User: The target is a DUF2591 domain-containing protein from Pseudomonadota, possibly just one domain of it, and the binder is a nanobody.

Target: MKSVNTRDLVGAALDWAVAMCEGLEPTITEGRRIWIGSKRPFDPSVSWADAGPIIAREAIGIRRHAGSHLWFAMRSADMGNGQTVDWAEHTVSGGKRYGGHSYQVHKRQQRFDGHTALIAAMRCWVGTKLGPTVEVPAVLI

Starting nanobody: DVQLQASGGGSVQAGGSLRLSCVASQNVLSRFYMGWYRQVPGSQRERVALIHKGYTRYAGSVEGRFTISRDNAKNSIYLQMNNLKPEDSAVYYCRAISEHSYWGQGTQVTVSS

Predicted structure:
Amino acid sequence: MKSVNTRDLVGAALDWAVAMCEGLEPTITEGRRIWIGSKRPFDPSVSWADAGPIIAREAIGIRRHAGSHLWFAMRSADMGNGQTVDWAEHTVSGGKRYGGHSYQVHKRQQRFDGHTALIAAMRCWVGTKLGPTVEVPAVLI
Amino acid sequence: DVQLQASGGGSVQAGGSLRLSCVASQNVLSRFYMGWYRQVPGSQRERVALIHKGYTRYAGSVEGRFTISRDNAKNSIYLQMNNLKPEDSAVYYCRAISEHSYWGQGTQVTVSS
């Protein structure tokens, strides 16, 4: 087992952590893919079929930042608990700030980012259940 | 290395209670997900409860009746079993969960009608 930051989880390590949160019995194949039993792959980091039920059940909100490929996720129960900020930074180049609208700033442990919607959402769920650091099998890292 | 020793089994009438204990090697509780499993002869072992730090999860058949807990000072996890039913009769095992499975020896629980 190796300790990793939840915000750095990707691929099979993220899938394994999600399986543990769901009370499943994950196994690791030679391709470093997560299986539930001998019959079914489980890869919610890339599969909407695996992630969708979790997202719906746990009311995980997912949003893409305008003008970027970055996504963030947060549970709906946490969305009203942030501090309103009058400015939104869409691009920071040369130190300039371009304002336009207000949005809420939330605690870092409530919001999770990812390069895909599913990575962000699954990091959010793992962070909710297991906290900001998690133990994962060393072979997955 | 990883050593686990389960105890606390016995015989009890339906509706009764038992508390199982599993003593682990030093530093096992902080590094591993810990679980209680049970097995009836001729069947596969089933996970009854899971604990890691503050996270717990239960099988639906025992939820509300069983409680997993840990005591880091004693390197131990526990399974408090309340309102026991005859179908809870099994050999109970503790497990340290990683890419390798580390099992304790079983402790028998028998619930009479």
């Amino acid at each position: 087992m190796k300790s990793v930051n939840t915000r750095d989880l990707v691929g099979a390590a993220l899938d394994w952590a999600v399986a543990m949160c769901e009370g499943l019995e994950p196994t690791i194949t030679e391709g470093r893919r997560i299986w539930i039993g001998s019959k079914r792959p489980f890869d919610p980091s890339v599969s909407w079929a695996d992630a969708g039920p979790i997202i719906a059940r746990e009311a995980i909100g997912i949003r893409r930042h305008a003008g970027s490929h970055l996504w963030f996720a947060m549970r709906s129960a946490d969305m009203g608990n942030g501090q309103t900020v009058d400015w939104a930074e869409h691009t920071v180049s040369g130190g300039k700030r371009y304002g336009g609208h207000s949005y809420q700033v939330h605690k870092r442990q409530q919001r999770f980012d990812g390069h895909t919607a599913l990575i962000a959402a699954m990091r959010c769920w793992v962070g909710t259940k297991l906290g900001p650091t998690v133990e994962v099998p060393a072979v997955l890292i | 290395d990883v050593q686990l020793q389960a105890s606390g089994g016995g015989s009890v009438q339906a509706g009764g209670s038992l508390r199982l204990s599993c003593v682990a090697s030093q530093n096992v509780l902080s590094r591993f997900y810990m679980g209680w499993y049970r097995q009836v002869p001729g069947s596969q072992r089933e996970r009854v409860a899971l604990i890691h730090k503050g996270y717990t999860r239960y099988a639906g058949s025992v939820e509300g009746r069983f409680t997993i807990s840990r005591d880091n000072a004693k390197n131990s996890i526990y399974l408090q079993m309340n309102n026991l039913k005859p179908e809870d009769s099994a050999v109970y095992y503790c497990r340290a969960i990683s890419e390798h499975s580390y099992w304790g020896q079983g402790t028998q629980v028998t619930v009479s009608s």

Where is the site?

Advisor: It spans the target's helical Trp16, Met20 to Glu22, Lys129 and Leu130, strand residues Thr133 to Glu135, Pro137 to Val139, and loop residues Met1 and Gly23 to Glu25. Numbering is sequential along each chain, without an antibody scheme. Every structure and outcome here is predicted, not measured. Each variant is compared with the template, the best design so far.

User: What happens with nanobody arginine 31 to lysine, tyrosine 55 to tryptophan and arginine 95 to histidine?

Advisor: The calculation strongly disfavors them, finding no reliable pose. In the template, CDR1's Arg31 grazes target Met1 and Glu135, CDR2's Tyr55 hydrogen-bonds to the Met20 and Cys21 backbone, and CDR3's Arg95 forms a salt bridge with Glu25. Histidine may not sustain that bridge, but no mutation is isolated.

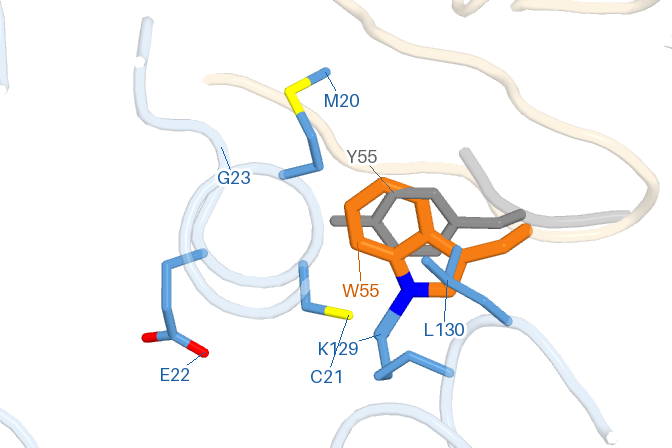
Tyrosine 55 to tryptophan near target Met20, Cys21 and Leu130, with the old side chain gray, the new orange and the target blue. The close-ups each come from a single predicted structure, whose polar contacts are dashed; the text counts only contacts that most of the models share.

User: And phenylalanine 32 to glycine, tyrosine 55 to phenylalanine and isoleucine 97 to valine?

Advisor: The predicted effect is strongly negative, with no dependable placement. CDR1's Phe32 normally rests on target Met1 and CDR3's Ile97 on Met20, so lost hydrophobic surface is one possible cause.

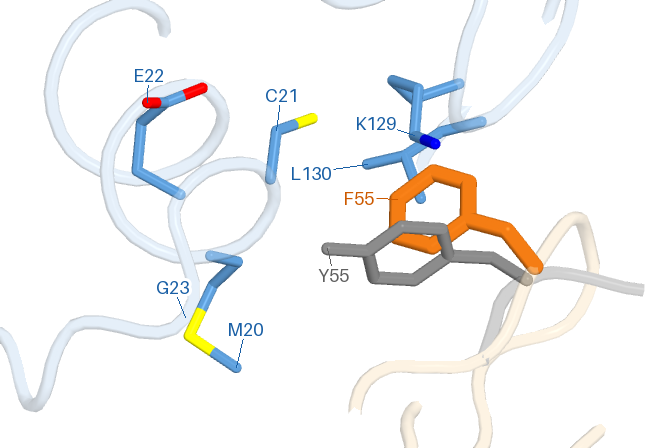
Tyrosine 55 to phenylalanine, overlaid on the template's pose near target Cys21 and Leu130.

User: Lysine 53 to tyrosine?

Advisor: It is heavily disfavored, leaving the pose uncertain. Lys53, in CDR2, only brushes target Thr133, which does little to explain such a drop.

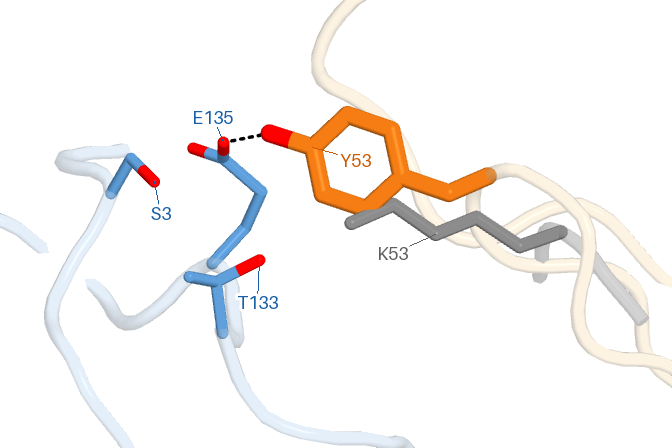
Lysine 53 to tyrosine beside target Thr133 and Glu135.

User: Serine 98 to glycine?

Advisor: The calculation favors this, and it becomes the template. CDR3's Ser98 sits against target Met1, whereas glycine just skims Met1, Trp16 and Pro137. Nanobody Lys53 gains a hydrogen bond to the Thr133 backbone, and Glu99 reaches Val139. Removing the side chain may let the loops settle closer.

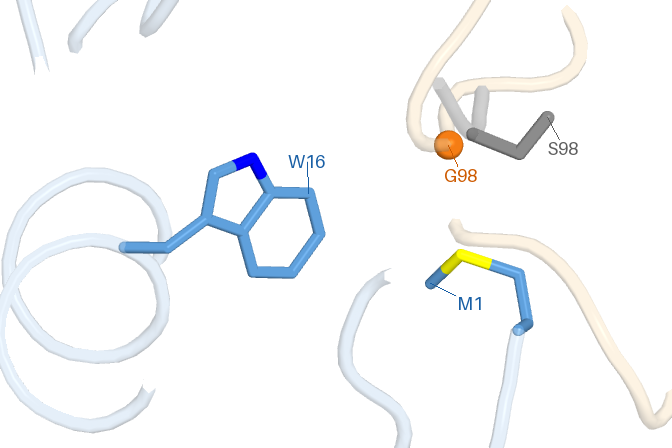
Serine 98 to glycine near target Met1 and Trp16.

User: Glutamate 99 to aspartate?

Advisor: The prediction is essentially unchanged, so the template stays. The shorter CDR3 acid keeps target Pro137 but loses Val139, a contact that seems dispensable.

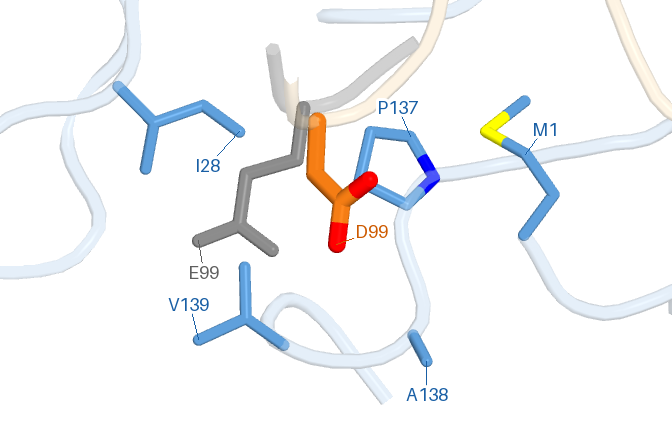
Glutamate 99 to aspartate near target Pro137 and Val139.

User: What about leucine 50 to valine, lysine 53 to arginine and isoleucine 97 to valine?

Advisor: This variant is strongly disfavored and lacks a trustworthy pose. CDR2's Leu50 and Ile97 both border target Met20, while Lys53 hydrogen-bonds to Thr133. Smaller side chains could leave a gap, or arginine could fit poorly; the effects cannot be separated.

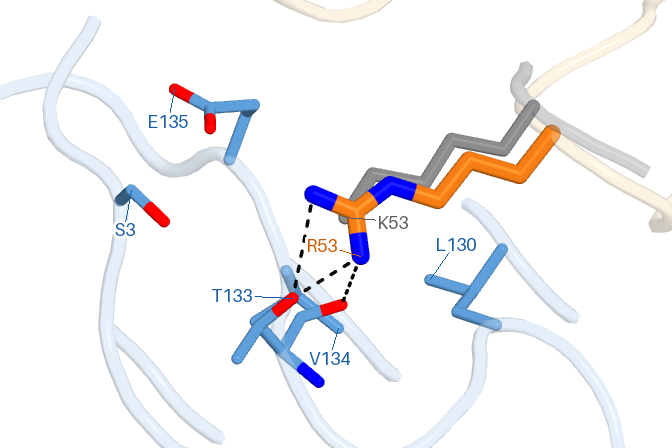
Lysine 53 to arginine near target Thr133 and Glu135.

User: Tyrosine 33 to phenylalanine?

Advisor: The predicted effect is neutral, and the template keeps tyrosine. This CDR1 ring still covers target Trp16, Met20 and Leu130, but gives up Met1 and Glu135, including a backbone hydrogen bond to the latter. The hydrophobic contacts appear to be what counts.

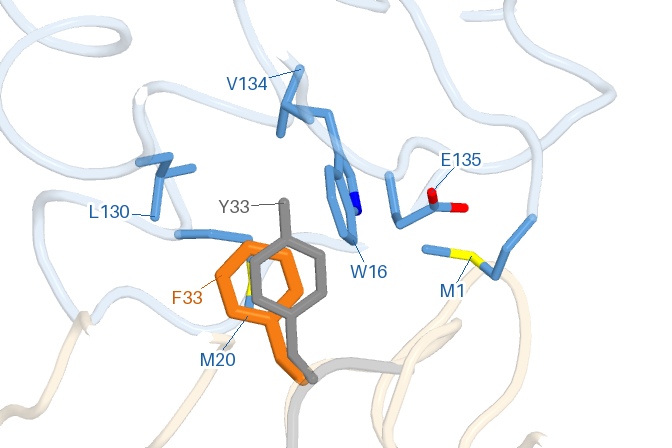
Tyrosine 33 to phenylalanine among target Trp16, Met20, Leu130 and Glu135.

User: Glycine 98 to asparagine?

Advisor: The calculation strongly disfavors it and cannot place the nanobody reliably. Gly98 lies close to target Met1, Trp16 and Pro137. With glycine also beating serine, room here is probably scarce.

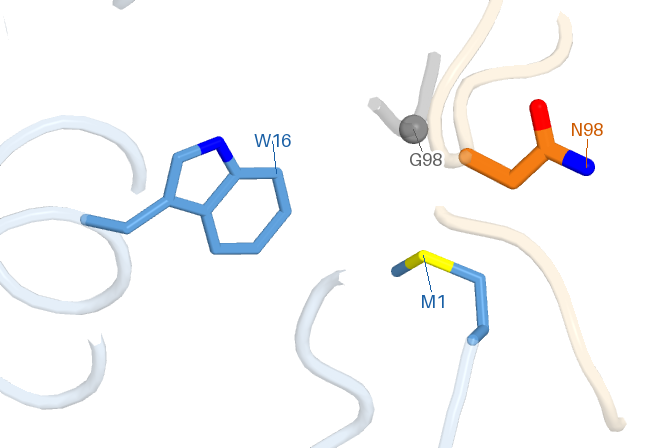
Glycine 98 to asparagine near target Met1 and Trp16.

User: Arginine 57 to asparagine?

Advisor: It makes little predicted difference and is not kept. CDR2's Arg57 hydrogen-bonds to the backbone of target Cys21 and Glu22; asparagine merely grazes Cys21 to Gly23. Framework Arg47 also loses its salt bridge to Glu25, but nanobody Tyr55 gains packing and a backbone hydrogen bond with Met20, perhaps compensating.

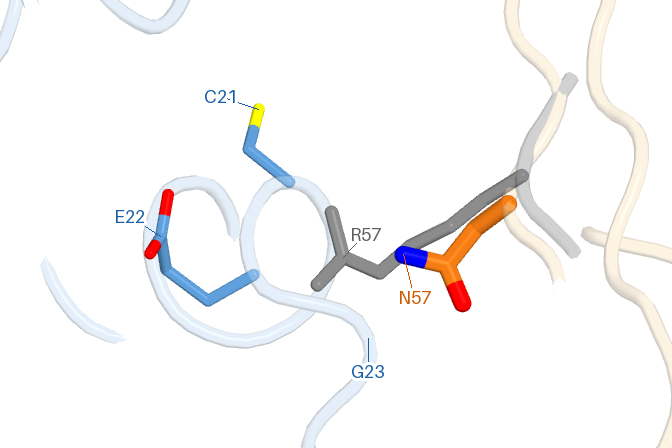
Arginine 57 to asparagine beside target Cys21, Glu22 and Gly23.

User: Glutamate 99 to threonine?

Advisor: That is disfavored. Packing against target Pro137 and Val139 gives way to faint contact with Met1, Pro137 and Ala138. Since aspartate is tolerated, the Pro137 contact or the negative charge may matter.

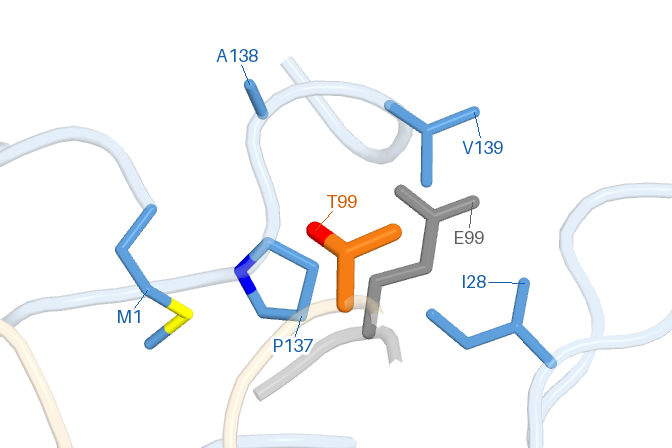
Glutamate 99 to threonine near target Pro137, Ala138 and Val139.

User: How about arginine 31 to lysine, phenylalanine 32 to tyrosine and histidine 52 to tyrosine?

Advisor: The predicted effect is positive, and all three enter the template. Positions 31 and 32 keep their contacts. In CDR2, Tyr52 retains histidine's packing against target Glu135, adds Leu130 and hydrogen-bonds to the Glu135 backbone, while nanobody Ile97 loses Met20. The larger ring's reach is a plausible contributor, though credit belongs to the set.

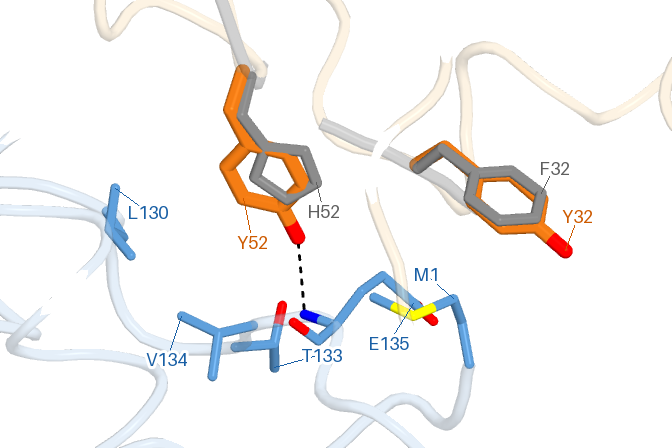
Histidine 52 to tyrosine and phenylalanine 32 to tyrosine near target Met1, Leu130 and Glu135.

User: Arginine 57 to phenylalanine?

Advisor: The calculation disfavors it. The ring contacts only target Gly23 and cannot donate arginine's hydrogen bond to the Glu22 backbone. Nanobody Tyr55 also loses Cys21, so unlike with asparagine, nothing seems to offset the loss.

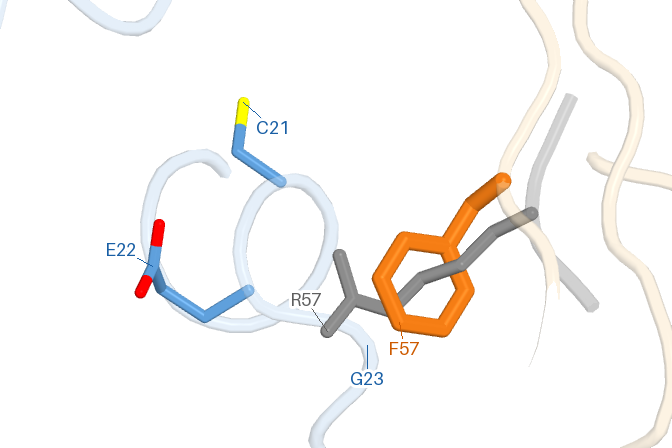
Arginine 57 to phenylalanine beside target Glu22 and Gly23.

User: Tyrosine 55 to phenylalanine by itself?

Advisor: This mutation is favored and joins the template. The hydrogen bond to the target's Cys21 backbone disappears, but the ring stays against Cys21, Lys129 and Leu130. This largely nonpolar patch may not repay the cost of stripping water from a hydroxyl.

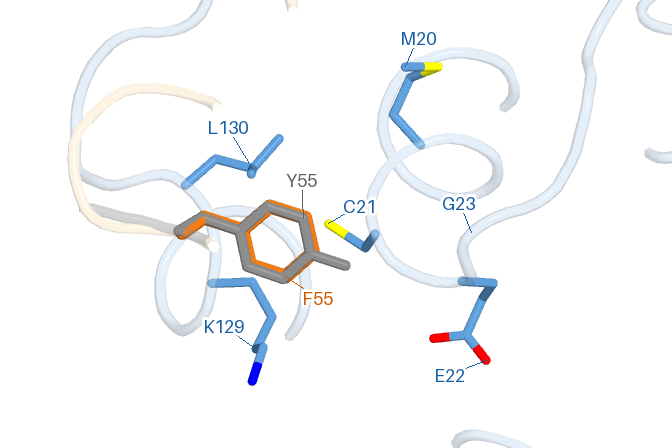
Tyrosine 55 to phenylalanine against target Cys21, Lys129 and Leu130.

User: Phenylalanine 55 to glutamate, arginine 57 to phenylalanine and glycine 98 to aspartate?

Advisor: Together their predicted effect is sharply negative, with no credible pose. Charges replace the ring against target Leu130 and the glycine near Trp16, and Arg57's hydrogen-bond donor goes. Each could contribute.

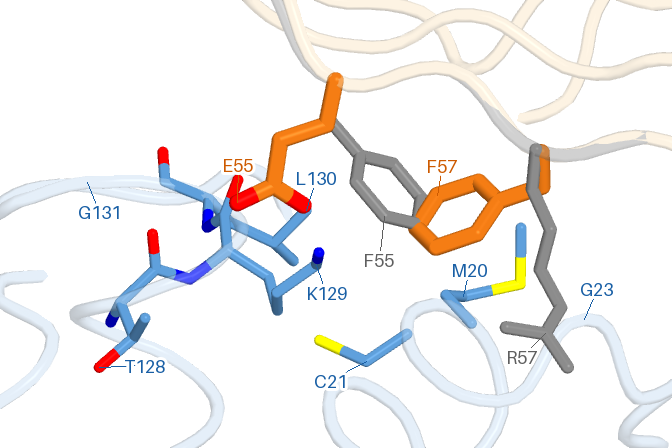
Phenylalanine 55 to glutamate and arginine 57 to phenylalanine, overlaid on the template's pose near target Cys21, Gly23 and Leu130.

User: Tyrosine 33 to phenylalanine, on the current template?

Advisor: Here the calculation favors it, so it is carried forward. The ring again keeps target Trp16, Met20 and Leu130 while releasing Met1 and Glu135, and nanobody Tyr52 now gains Val134. With Tyr52 bonding to the Glu135 backbone, the hydroxyl at 33 may be redundant, which could explain the difference from the earlier neutral result.

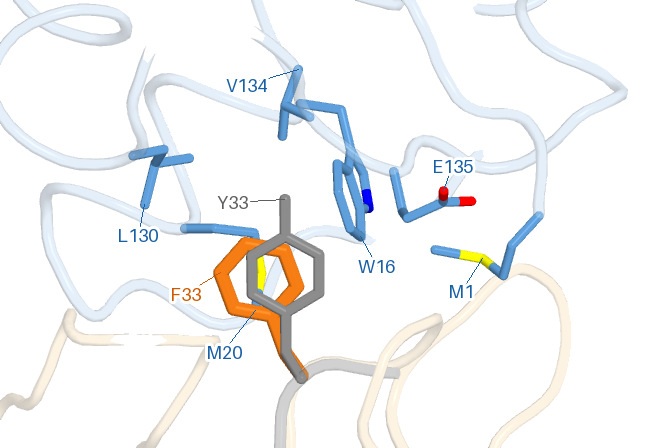
Tyrosine 33 to phenylalanine among target Trp16, Met20, Leu130 and Val134.

User: Arginine 57 to glutamate?

Advisor: The predicted effect is negative. Only the target Gly23 contact survives, and nanobody Tyr52 loses Val134. Glutamate cannot donate a hydrogen bond to the Glu22 backbone and may be repelled by that residue's charge.

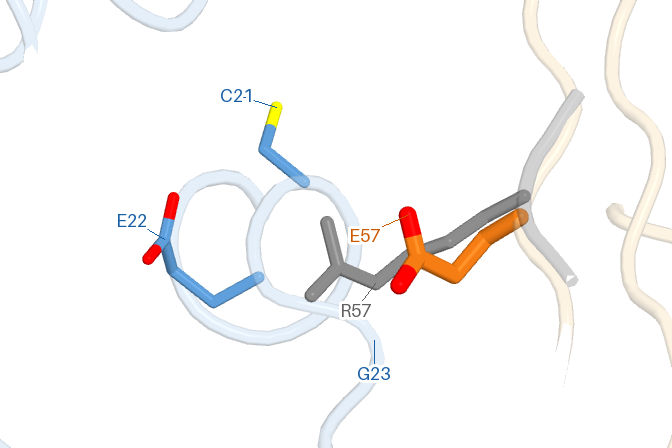
Arginine 57 to glutamate beside target Glu22 and Gly23.

User: Tyrosine 52 to valine?

Advisor: It is strongly disfavored. Valine loses target Val134 and Glu135, hydrogen bond included, and only skims Met20 and Leu130. Nanobody Phe33 also loses Leu130, Leu50 loses Met20, and Arg47 loses its bond to the Leu24 backbone. The tyrosine seems to brace the wider interface.

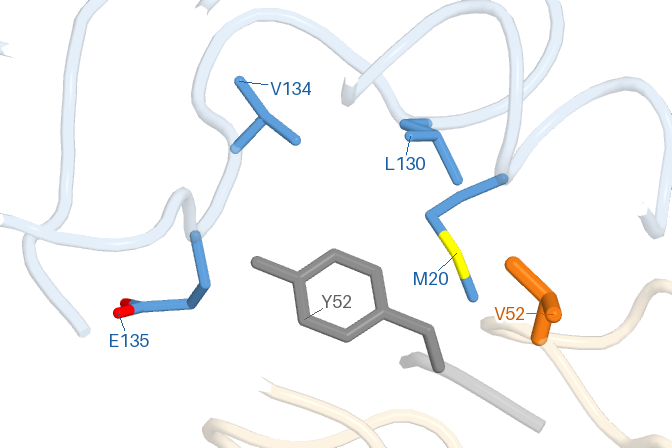
Tyrosine 52 to valine near target Leu130, Val134 and Glu135.

User: Which design comes out best?

Advisor: The template carrying Lys31, Tyr32, Phe33, Tyr52, Phe55 and Gly98 is predicted to be far better than the start, with a confidently modelled interface.

Sequence: DVQLQASGGGSVQAGGSLRLSCVASQNVLSKYFMGWYRQVPGSQRERVALIYKGFTRYAGSVEGRFTISRDNAKNSIYLQMNNLKPEDSAVYYCRAIGEHSYWGQGTQVTVSS

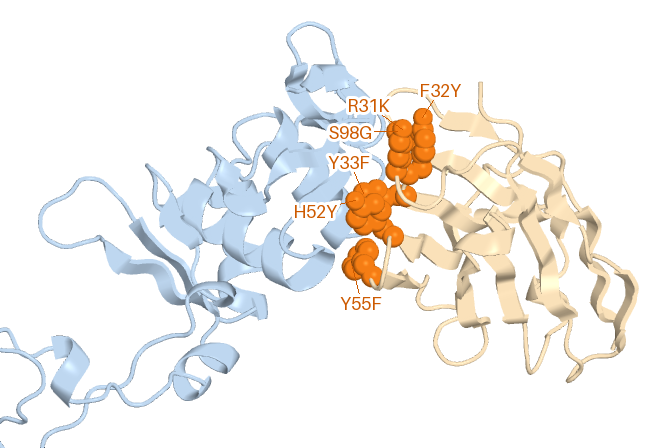
The final complex, with the target pale blue, the nanobody pale orange and side chains differing from the start as orange spheres.

User: What does this target want from a binder?

Advisor: The predictions favor nonpolar rings at nanobody positions 33 and 55, covering target Trp16, Met20, Cys21 and Leu130, with Leu50 and Ile97 alongside. Along the target's strand they favor Tyr52 and Lys53, which hydrogen-bond to Glu135 and Thr133. Position 98 does best as glycine, 99 as an acid, and 57 as a donor such as arginine, with asparagine tolerated. Nanobody Tyr37, Arg47 and Arg95 surround target Glu25, though none is tested alone.

The calculation disfavors valine at 52, tyrosine at 53, phenylalanine or glutamate at 57, asparagine at 98 and threonine at 99.